# A nanobody against ribosomal RNA large subunit methyltransferase H

A glutamate on a helix, with hydrophobic side chains and a lysine nearby, marks this site on the target, ribosomal RNA large subunit methyltransferase H. The binder is a nanobody (VHH) of 123 residues. All structures and binding changes here are computed predictions, not measurements.

Target sequence: MKVKLICVGKLKERYLKDGISEYQKRLSRFCQFEMIELTDERTPDKASFADNQLIMSKEAQRIHKKIGERDFVIALAIEGKQFPSETFSELISGVTVKGYSTITFIIGGSLGLDSIIKKRANMLMSFGLLTLPHQLMRLVLTEQIYRAFMITKGSPYHK

Starting binder: QVQLQESGGGLVQAGGSLRLSCAASGRTSSLRMMGWFRQAPGKEREFVTAIGVRVDLSNYADSVKGRFTISRDNAKNTAYLQMNSLKPEDTAVYYCAGLRSVSKMTVGTVNYWGQGTQVTVSS

In silico complex, binder last:
Amino acid sequence: MKVKLICVGKLKERYLKDGISEYQKRLSRFCQFEMIELTDERTPDKASFADNQLIMSKEAQRIHKKIGERDFVIALAIEGKQFPSETFSELISGVTVKGYSTITFIIGGSLGLDSIIKKRANMLMSFGLLTLPHQLMRLVLTEQIYRAFMITKGSPYHK
Amino acid sequence: QVQLQESGGGLVQAGGSLRLSCAASGRTSSLRMMGWFRQAPGKEREFVTAIGVRVDLSNYADSVKGRFTISRDNAKNTAYLQMNSLKPEDTAVYYCAGLRSVSKMTVGTVNYWGQGTQVTVSS
Repeated sequence: MKVKLICVGKLKERYLKDGISEYQKRLSRFCQFEMIELTDERTPDKASFADNQLIMSKEAQRIHKKIGERDFVIALAIEGKQFPSETFSELISGVTVKGYSTITFIIGGSLGLDSIIKKRANMLMSFGLLTLPHQLMRLVLTEQIYRAFMITKGSPYHK
Repeated sequence: QVQLQESGGGLVQAGGSLRLSCAASGRTSSLRMMGWFRQAPGKEREFVTAIGVRVDLSNYADSVKGRFTISRDNAKNTAYLQMNSLKPEDTAVYYCAGLRSVSKMTVGTVNYWGQGTQVTVSS
């Protein structure tokens, strides 16, 4: 199974880079994990609604290029479905049972995801109503993907 | 100890529709998937469709895609099979199936079987 994580923007903090790198190493035993880091657009200081929509559309075009036609796409959005870790593990297994070989997670930029990406997504997922830095969401999501494999394996890592 | 009970089978004309139900009882908290198999006379029991109990992801055999829809009512522990555009080759005994894990449903992996309900599609 291949797992892709498409992210808009670059990691800036060393501790986030180190944390994500650790879970990527662990994940390599269970799947082909790929993190795809895309360039974000500059947001003008007094951006209009139209300016923001153009920025989101440009970011969406870059995201779309990295989505395989046969990918199962899970986009992170606050309006998405929340899962306990056990259910998230079952989701990942269920995607394979459904016949997909690639799961692609998407974390958008600071303005969020353009509706065309949400429409392409097979599912929207949420970590809850709190606002989190997108870079921290990468760490949390990477850890939760690792946890999902540990649950399937029956590892005591998940208690 | 999960018991599966099918209902809704019968005789229908080609092009018609039929809805099957499968009610689960007993230790239903152990179910992770529910699904349907079918067996025509002289043939092997074959997979039709399955759906996750806690994760609403479904899959279908190629022969029924676009015509059949599986769904669930969690409150009733019941799975439904809506069969549209029925063909004479859909004639079979339909068996409800249950799994204790989220994995590929095959005759050899199924944990619980229903008793079956006859579906007959006349030409």

Numbering is sequential along each chain and follows no antibody scheme. The glutamate is target E90, which starts out in salt bridges with binder R32 in CDR1 and R54 in CDR2. Further along CDR2, V55 rests against target E90 and L91, and L57 covers target F72, L91, G94 and V95. Binder S58 makes a backbone hydrogen bond to target K98, and binder N59 lies against the same lysine. In CDR3, V102 meets target E90 and S93.

Each mutant is built on, and compared with, the template, meaning the best binder so far.

## 1. D56G+S103K

With D56G+S103K, the binder's predicted hold on the target tightens. CDR2 position 56 has no steady target contact before or after, and CDR3 position 103 only grazes target V97. Elsewhere, binder R54 gains packing against target E90, and binder L57 against target K98. A flexible glycine may help CDR2 settle, but neither substitution is tested alone. This mutant becomes the template.

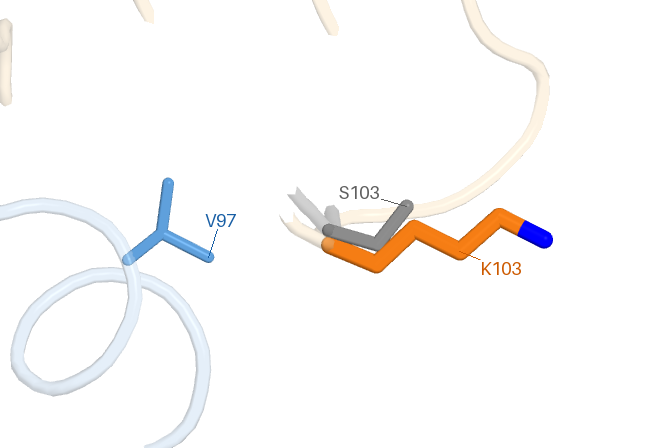
S103K beside target V97, with the old side chain gray, the new one orange and the target blue. Throughout, dashed lines are the polar contacts of just the one model drawn; the discussion ignores those that don't recur across predictions.

## 2. V55L

For the V55L mutant, predicted affinity falls sharply relative to the template. The CDR2 valine sits against target E90 and L91, whereas with leucine the binder cannot be placed reliably. The longer side chain may not fit there.

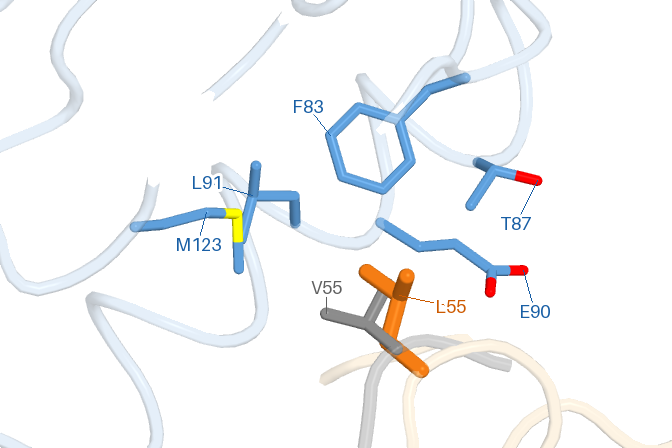
V55L among target F83, T87, E90, L91 and M123.

## 3. R32F+R54K

Binding after R32F+R54K is predicted to be much weaker. The template's arginines pair with target E90, and the mutant has no dependable bound structure. Phenylalanine removes a charge, while lysine keeps one but lacks arginine's broad hydrogen-bonding group. Either could be responsible.

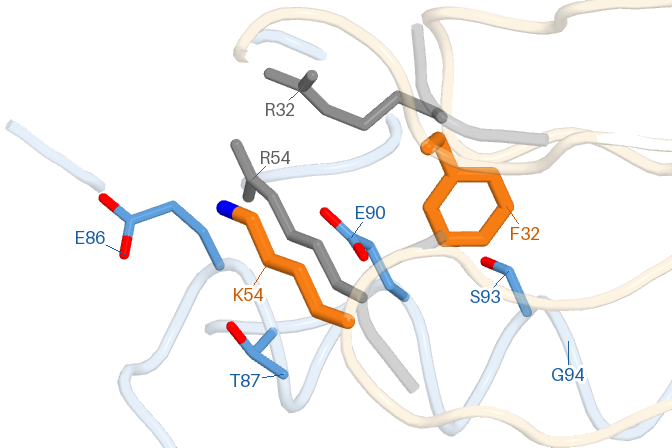
R32F+R54K with target E86, T87, E90, S93 and G94.

## 4. V55I+K103Y

In this model, V55I+K103Y appears to leave the binder far worse at binding the target. Binder V55 lies against target E90 and L91, and binder K103 brushes target V97. The mutant's placement is uncertain, so contacts cannot distinguish the effect of isoleucine's extra carbon from that of trading a charge for an aromatic ring.

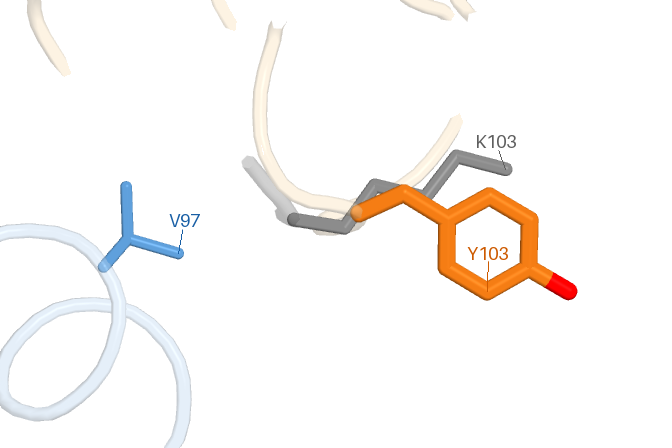
K103Y near target V97, with the mutant laid onto the template's pose.

## 5. M33L

With M33L, the modelled hold on the target loosens greatly, and no convincing complex emerges. This CDR1 methionine hardly reaches target V97, so its contact does not explain the loss. It may support the binding loops in a way that branched leucine cannot.

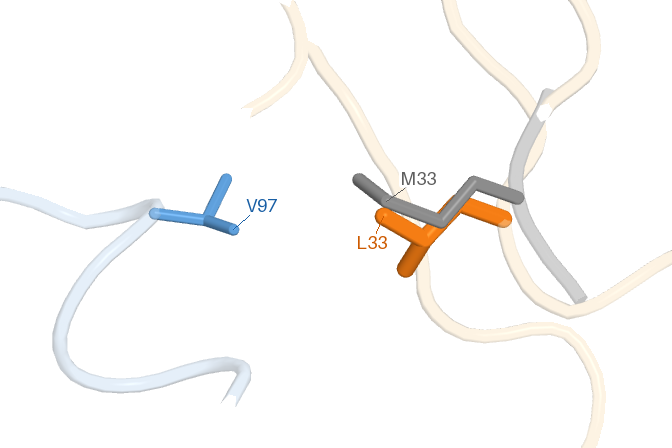
M33L near target V97.

## 6. K103Y+K104R

For the K103Y+K104R mutant, computed affinity drops steeply. Both CDR3 lysines only skim target V97, yet the mutant has no reliable placement. K103Y is shared with mutant 4, which casts suspicion on tyrosine without isolating it.

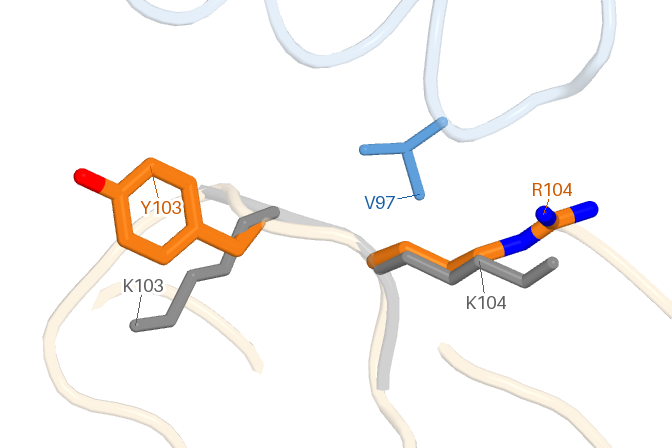
K103Y+K104R near target V97, with the mutant laid onto the template's pose.

## 7. G52V+L57M

Binding after G52V+L57M is predicted to be much stronger. In CDR2, G52 has no steady contact, while valine lightly touches target E90 and G94. Binder M57 covers target F72, G94, V95 and K98, just as the template's leucine does, and binder R54 loses its packing against target E90 but keeps the salt bridge.

Valine may fill a gap or stiffen the loop, and flexible methionine may follow the largely nonpolar surface more closely. Their shares of the gain are unknown, and both enter the template.

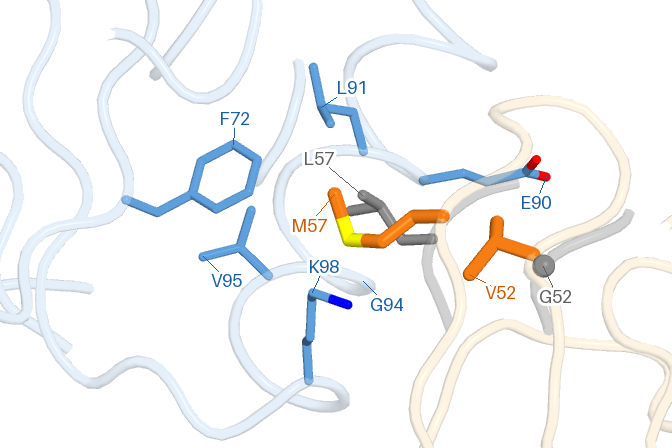
G52V+L57M with target F72, E90, L91, G94, V95 and K98.

## 8. N59V

In this model, N59V appears to make the binder better at binding the target. This CDR2 position lies against target K98 before and after. Lysine has a long hydrocarbon stem, which plausibly suits valine better than polar asparagine. V59 joins the template.

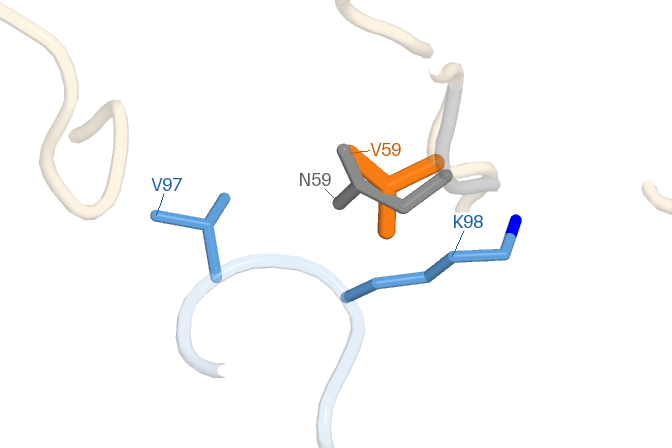
N59V beside target V97 and K98.

## 9. R54L+V59L

With R54L+V59L, the predicted hold loosens markedly. Binder L54 gives up the salt bridge for packing against target E86, T87 and E90 and a backbone hydrogen bond to E90. Binder L59 reaches target V97 as well as K98, and binder V52 and V55 also gain contacts. These additions apparently cannot make up for the lost charge pair, although the two substitutions are not separated here.

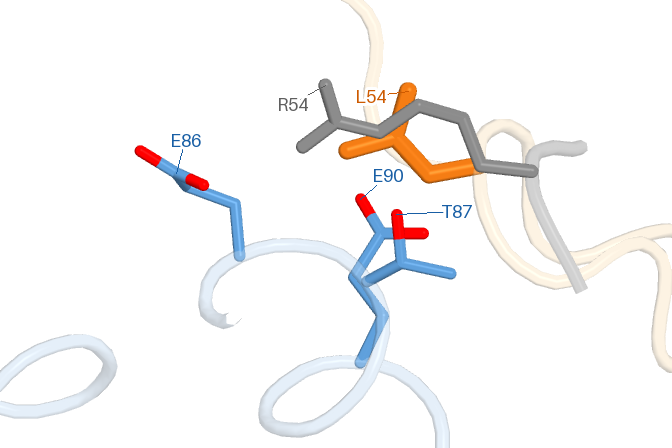
R54L with target E86, T87 and E90.

## 10. R32N+K104M

For the R32N+K104M mutant, predicted affinity falls. Binder R32 lies along target E90 and forms a salt bridge with it, whereas the shorter, neutral asparagine scarcely reaches it. Binder position 104 grazes target V97 either way, so the lost bridge is the likelier cause.

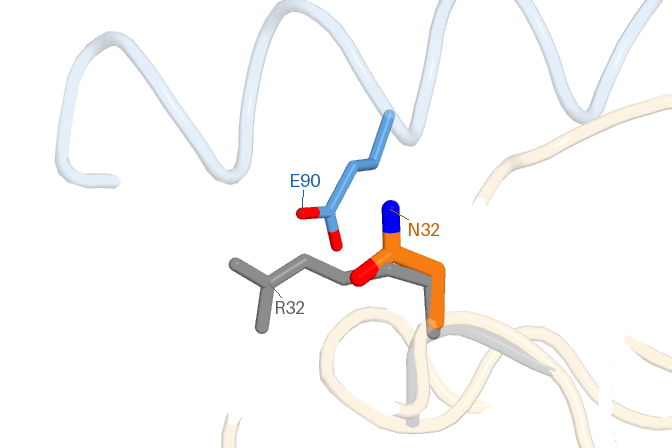
R32N beside target E90.

## 11. V102L

Binding after V102L is expected to be far weaker. The CDR3 valine nestles against target E90 and S93, and leucine leaves the complex without a trustworthy arrangement. There may be little room for a longer side chain against this helix.

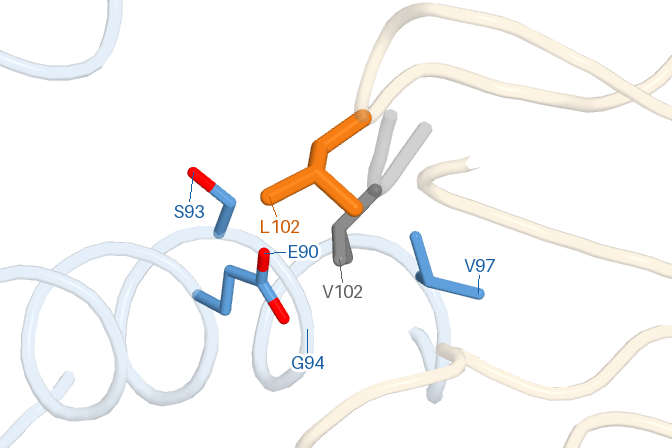
V102L with target E90, S93, G94 and V97.

## 12. V52H+R54Y

In this model, V52H+R54Y appears to leave a much poorer binder, with no well-defined position on the target. Histidine puts a ring where binder V52 just reaches target E90 and G94, and tyrosine cannot form the salt bridge of binder R54. Crowding and charge loss are both plausible causes.

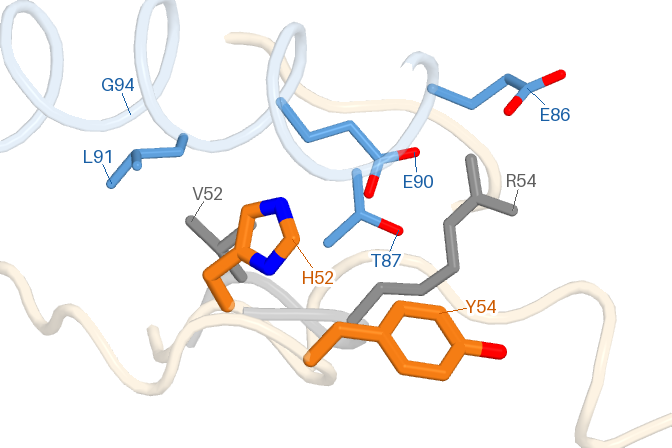
V52H+R54Y with target E86, T87, E90, L91 and G94.

## 13. V59I

With V59I, the computed hold is essentially unchanged. Isoleucine keeps the contact with target K98 and extends to target V97. The extra carbon seems tolerated but brings no clear benefit, so the template keeps valine.

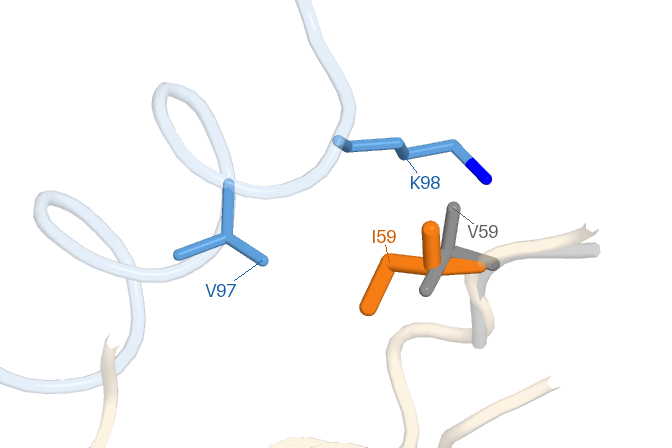
V59I beside target V97 and K98.

## 14. R54I+V59L

For the R54I+V59L mutant, modelled affinity falls far below the template's. Binder I54 loses the salt bridge and only brushes target T87 and E90, while binder L59 again spans target V97 and K98. Since position 59 accepts the similarly sized isoleucine, the missing arginine is the more probable cause.

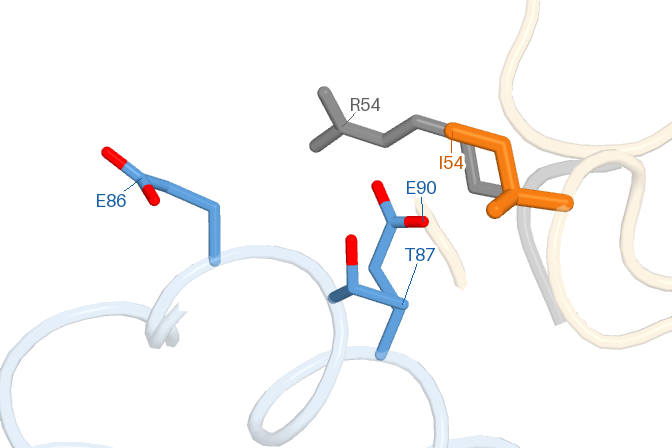
R54I with target E86, T87 and E90.

## 15. V59A

Binding after V59A is predicted to be weaker. Alanine contacts target V97 but no longer rests against target K98. Together with mutants 8 and 13, this suggests that the position needs a nonpolar side chain large enough to lie along the lysine.

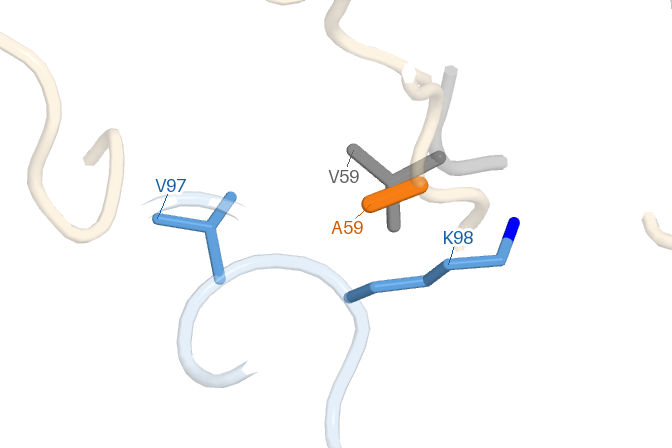
V59A beside target V97 and K98.

## 16. S58G

In this model, S58G appears to leave binding neither better nor worse. The hydrogen bond from this CDR2 position to target K98 persists, as expected for a bond made through the backbone. The hydroxyl seems dispensable, though the template retains serine.

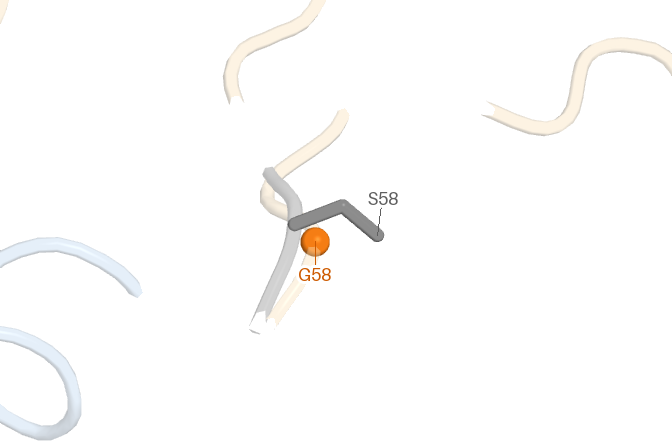
S58G, with no target residue close enough to be drawn.

## 17. R54L

With R54L, the predicted hold loosens greatly. Leucine lies against target T87 and E90 but cannot pair with the glutamate's charge. This substitution alone is enough for a large loss, which supports the inference that nonpolar packing cannot replace the salt bridge.

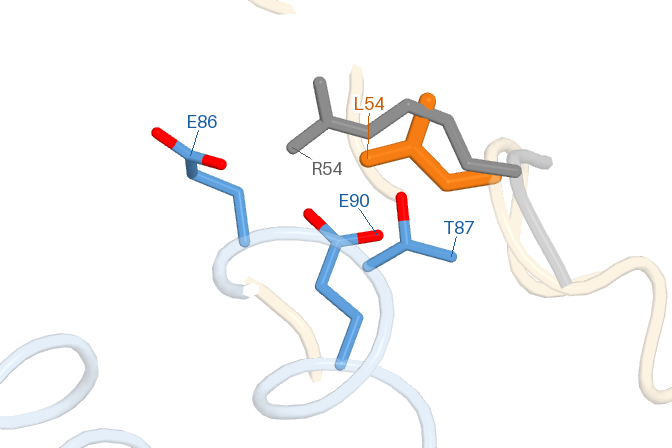
R54L with target E86, T87 and E90.

## 18. V55A

For the V55A mutant, predicted affinity falls heavily. Alanine still meets target E90 and L91 and adds a backbone hydrogen bond to E90, while binder V52 and R54 gain packing. However, binder R32 loses its salt bridge to target E90, and binder V59 its packing against target K98. The smaller side chain may let the binder shift, disturbing contacts across the site.

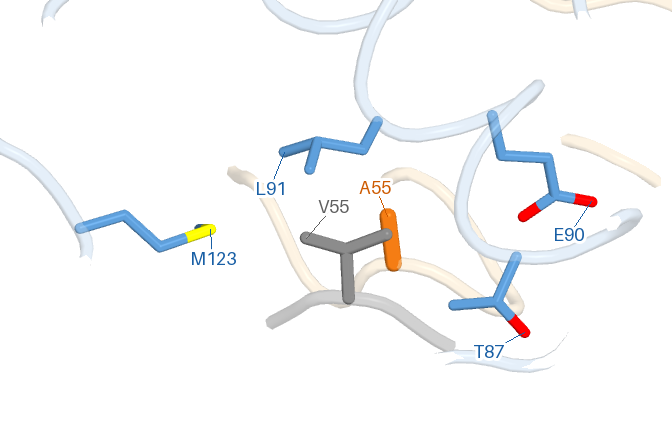
V55A among target T87, E90, L91 and M123.

## The resulting design

The best design is mutant 8, which carries G52V+D56G+L57M+N59V+S103K. Its predicted binding is far stronger than that of the starting binder, and its interface is modelled with confidence.

Final binder: QVQLQESGGGLVQAGGSLRLSCAASGRTSSLRMMGWFRQAPGKEREFVTAIVVRVGMSVYADSVKGRFTISRDNAKNTAYLQMNSLKPEDTAVYYCAGLRSVKKMTVGTVNYWGQGTQVTVSS

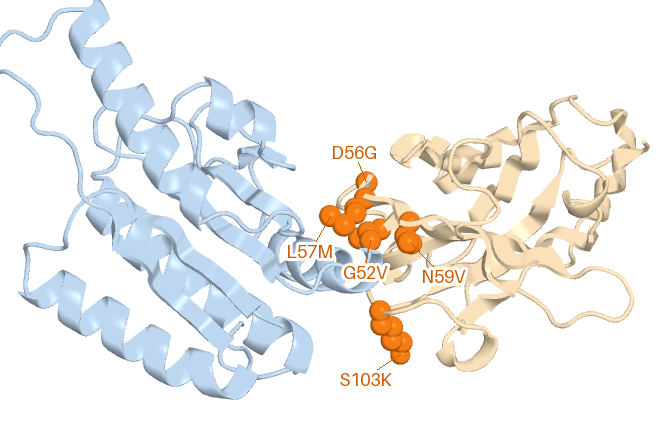
The whole final complex, with the target pale blue, the binder pale orange and the side chains that differ from the start as orange spheres.

## What this target wants

The predictions favor arginines at binder positions 32 and 54 to pair with target E90, with the firmer evidence at 54. Beside them, they favor valine at binder position 55, against target E90 and L91, and at 102, against target E90 and S93. Fit seems tight here: leucine is costly at both, and so is alanine at 55.

Over target F72, G94, V95 and K98, they favor binder M57, whose benefit is seen only together with V52. Binder G56 and K103 are likewise supported only as a pair. Target K98 is best met by valine or isoleucine at binder position 59 and a backbone hydrogen bond from 58, where serine or glycine serves.

The predictions argue against trading charge pairs for nonpolar contact, putting alanine or asparagine at binder position 59, and assuming that a lightly contacting residue such as binder M33 is free to change. Every mutant that introduces an aromatic ring also fares badly, though always alongside another substitution.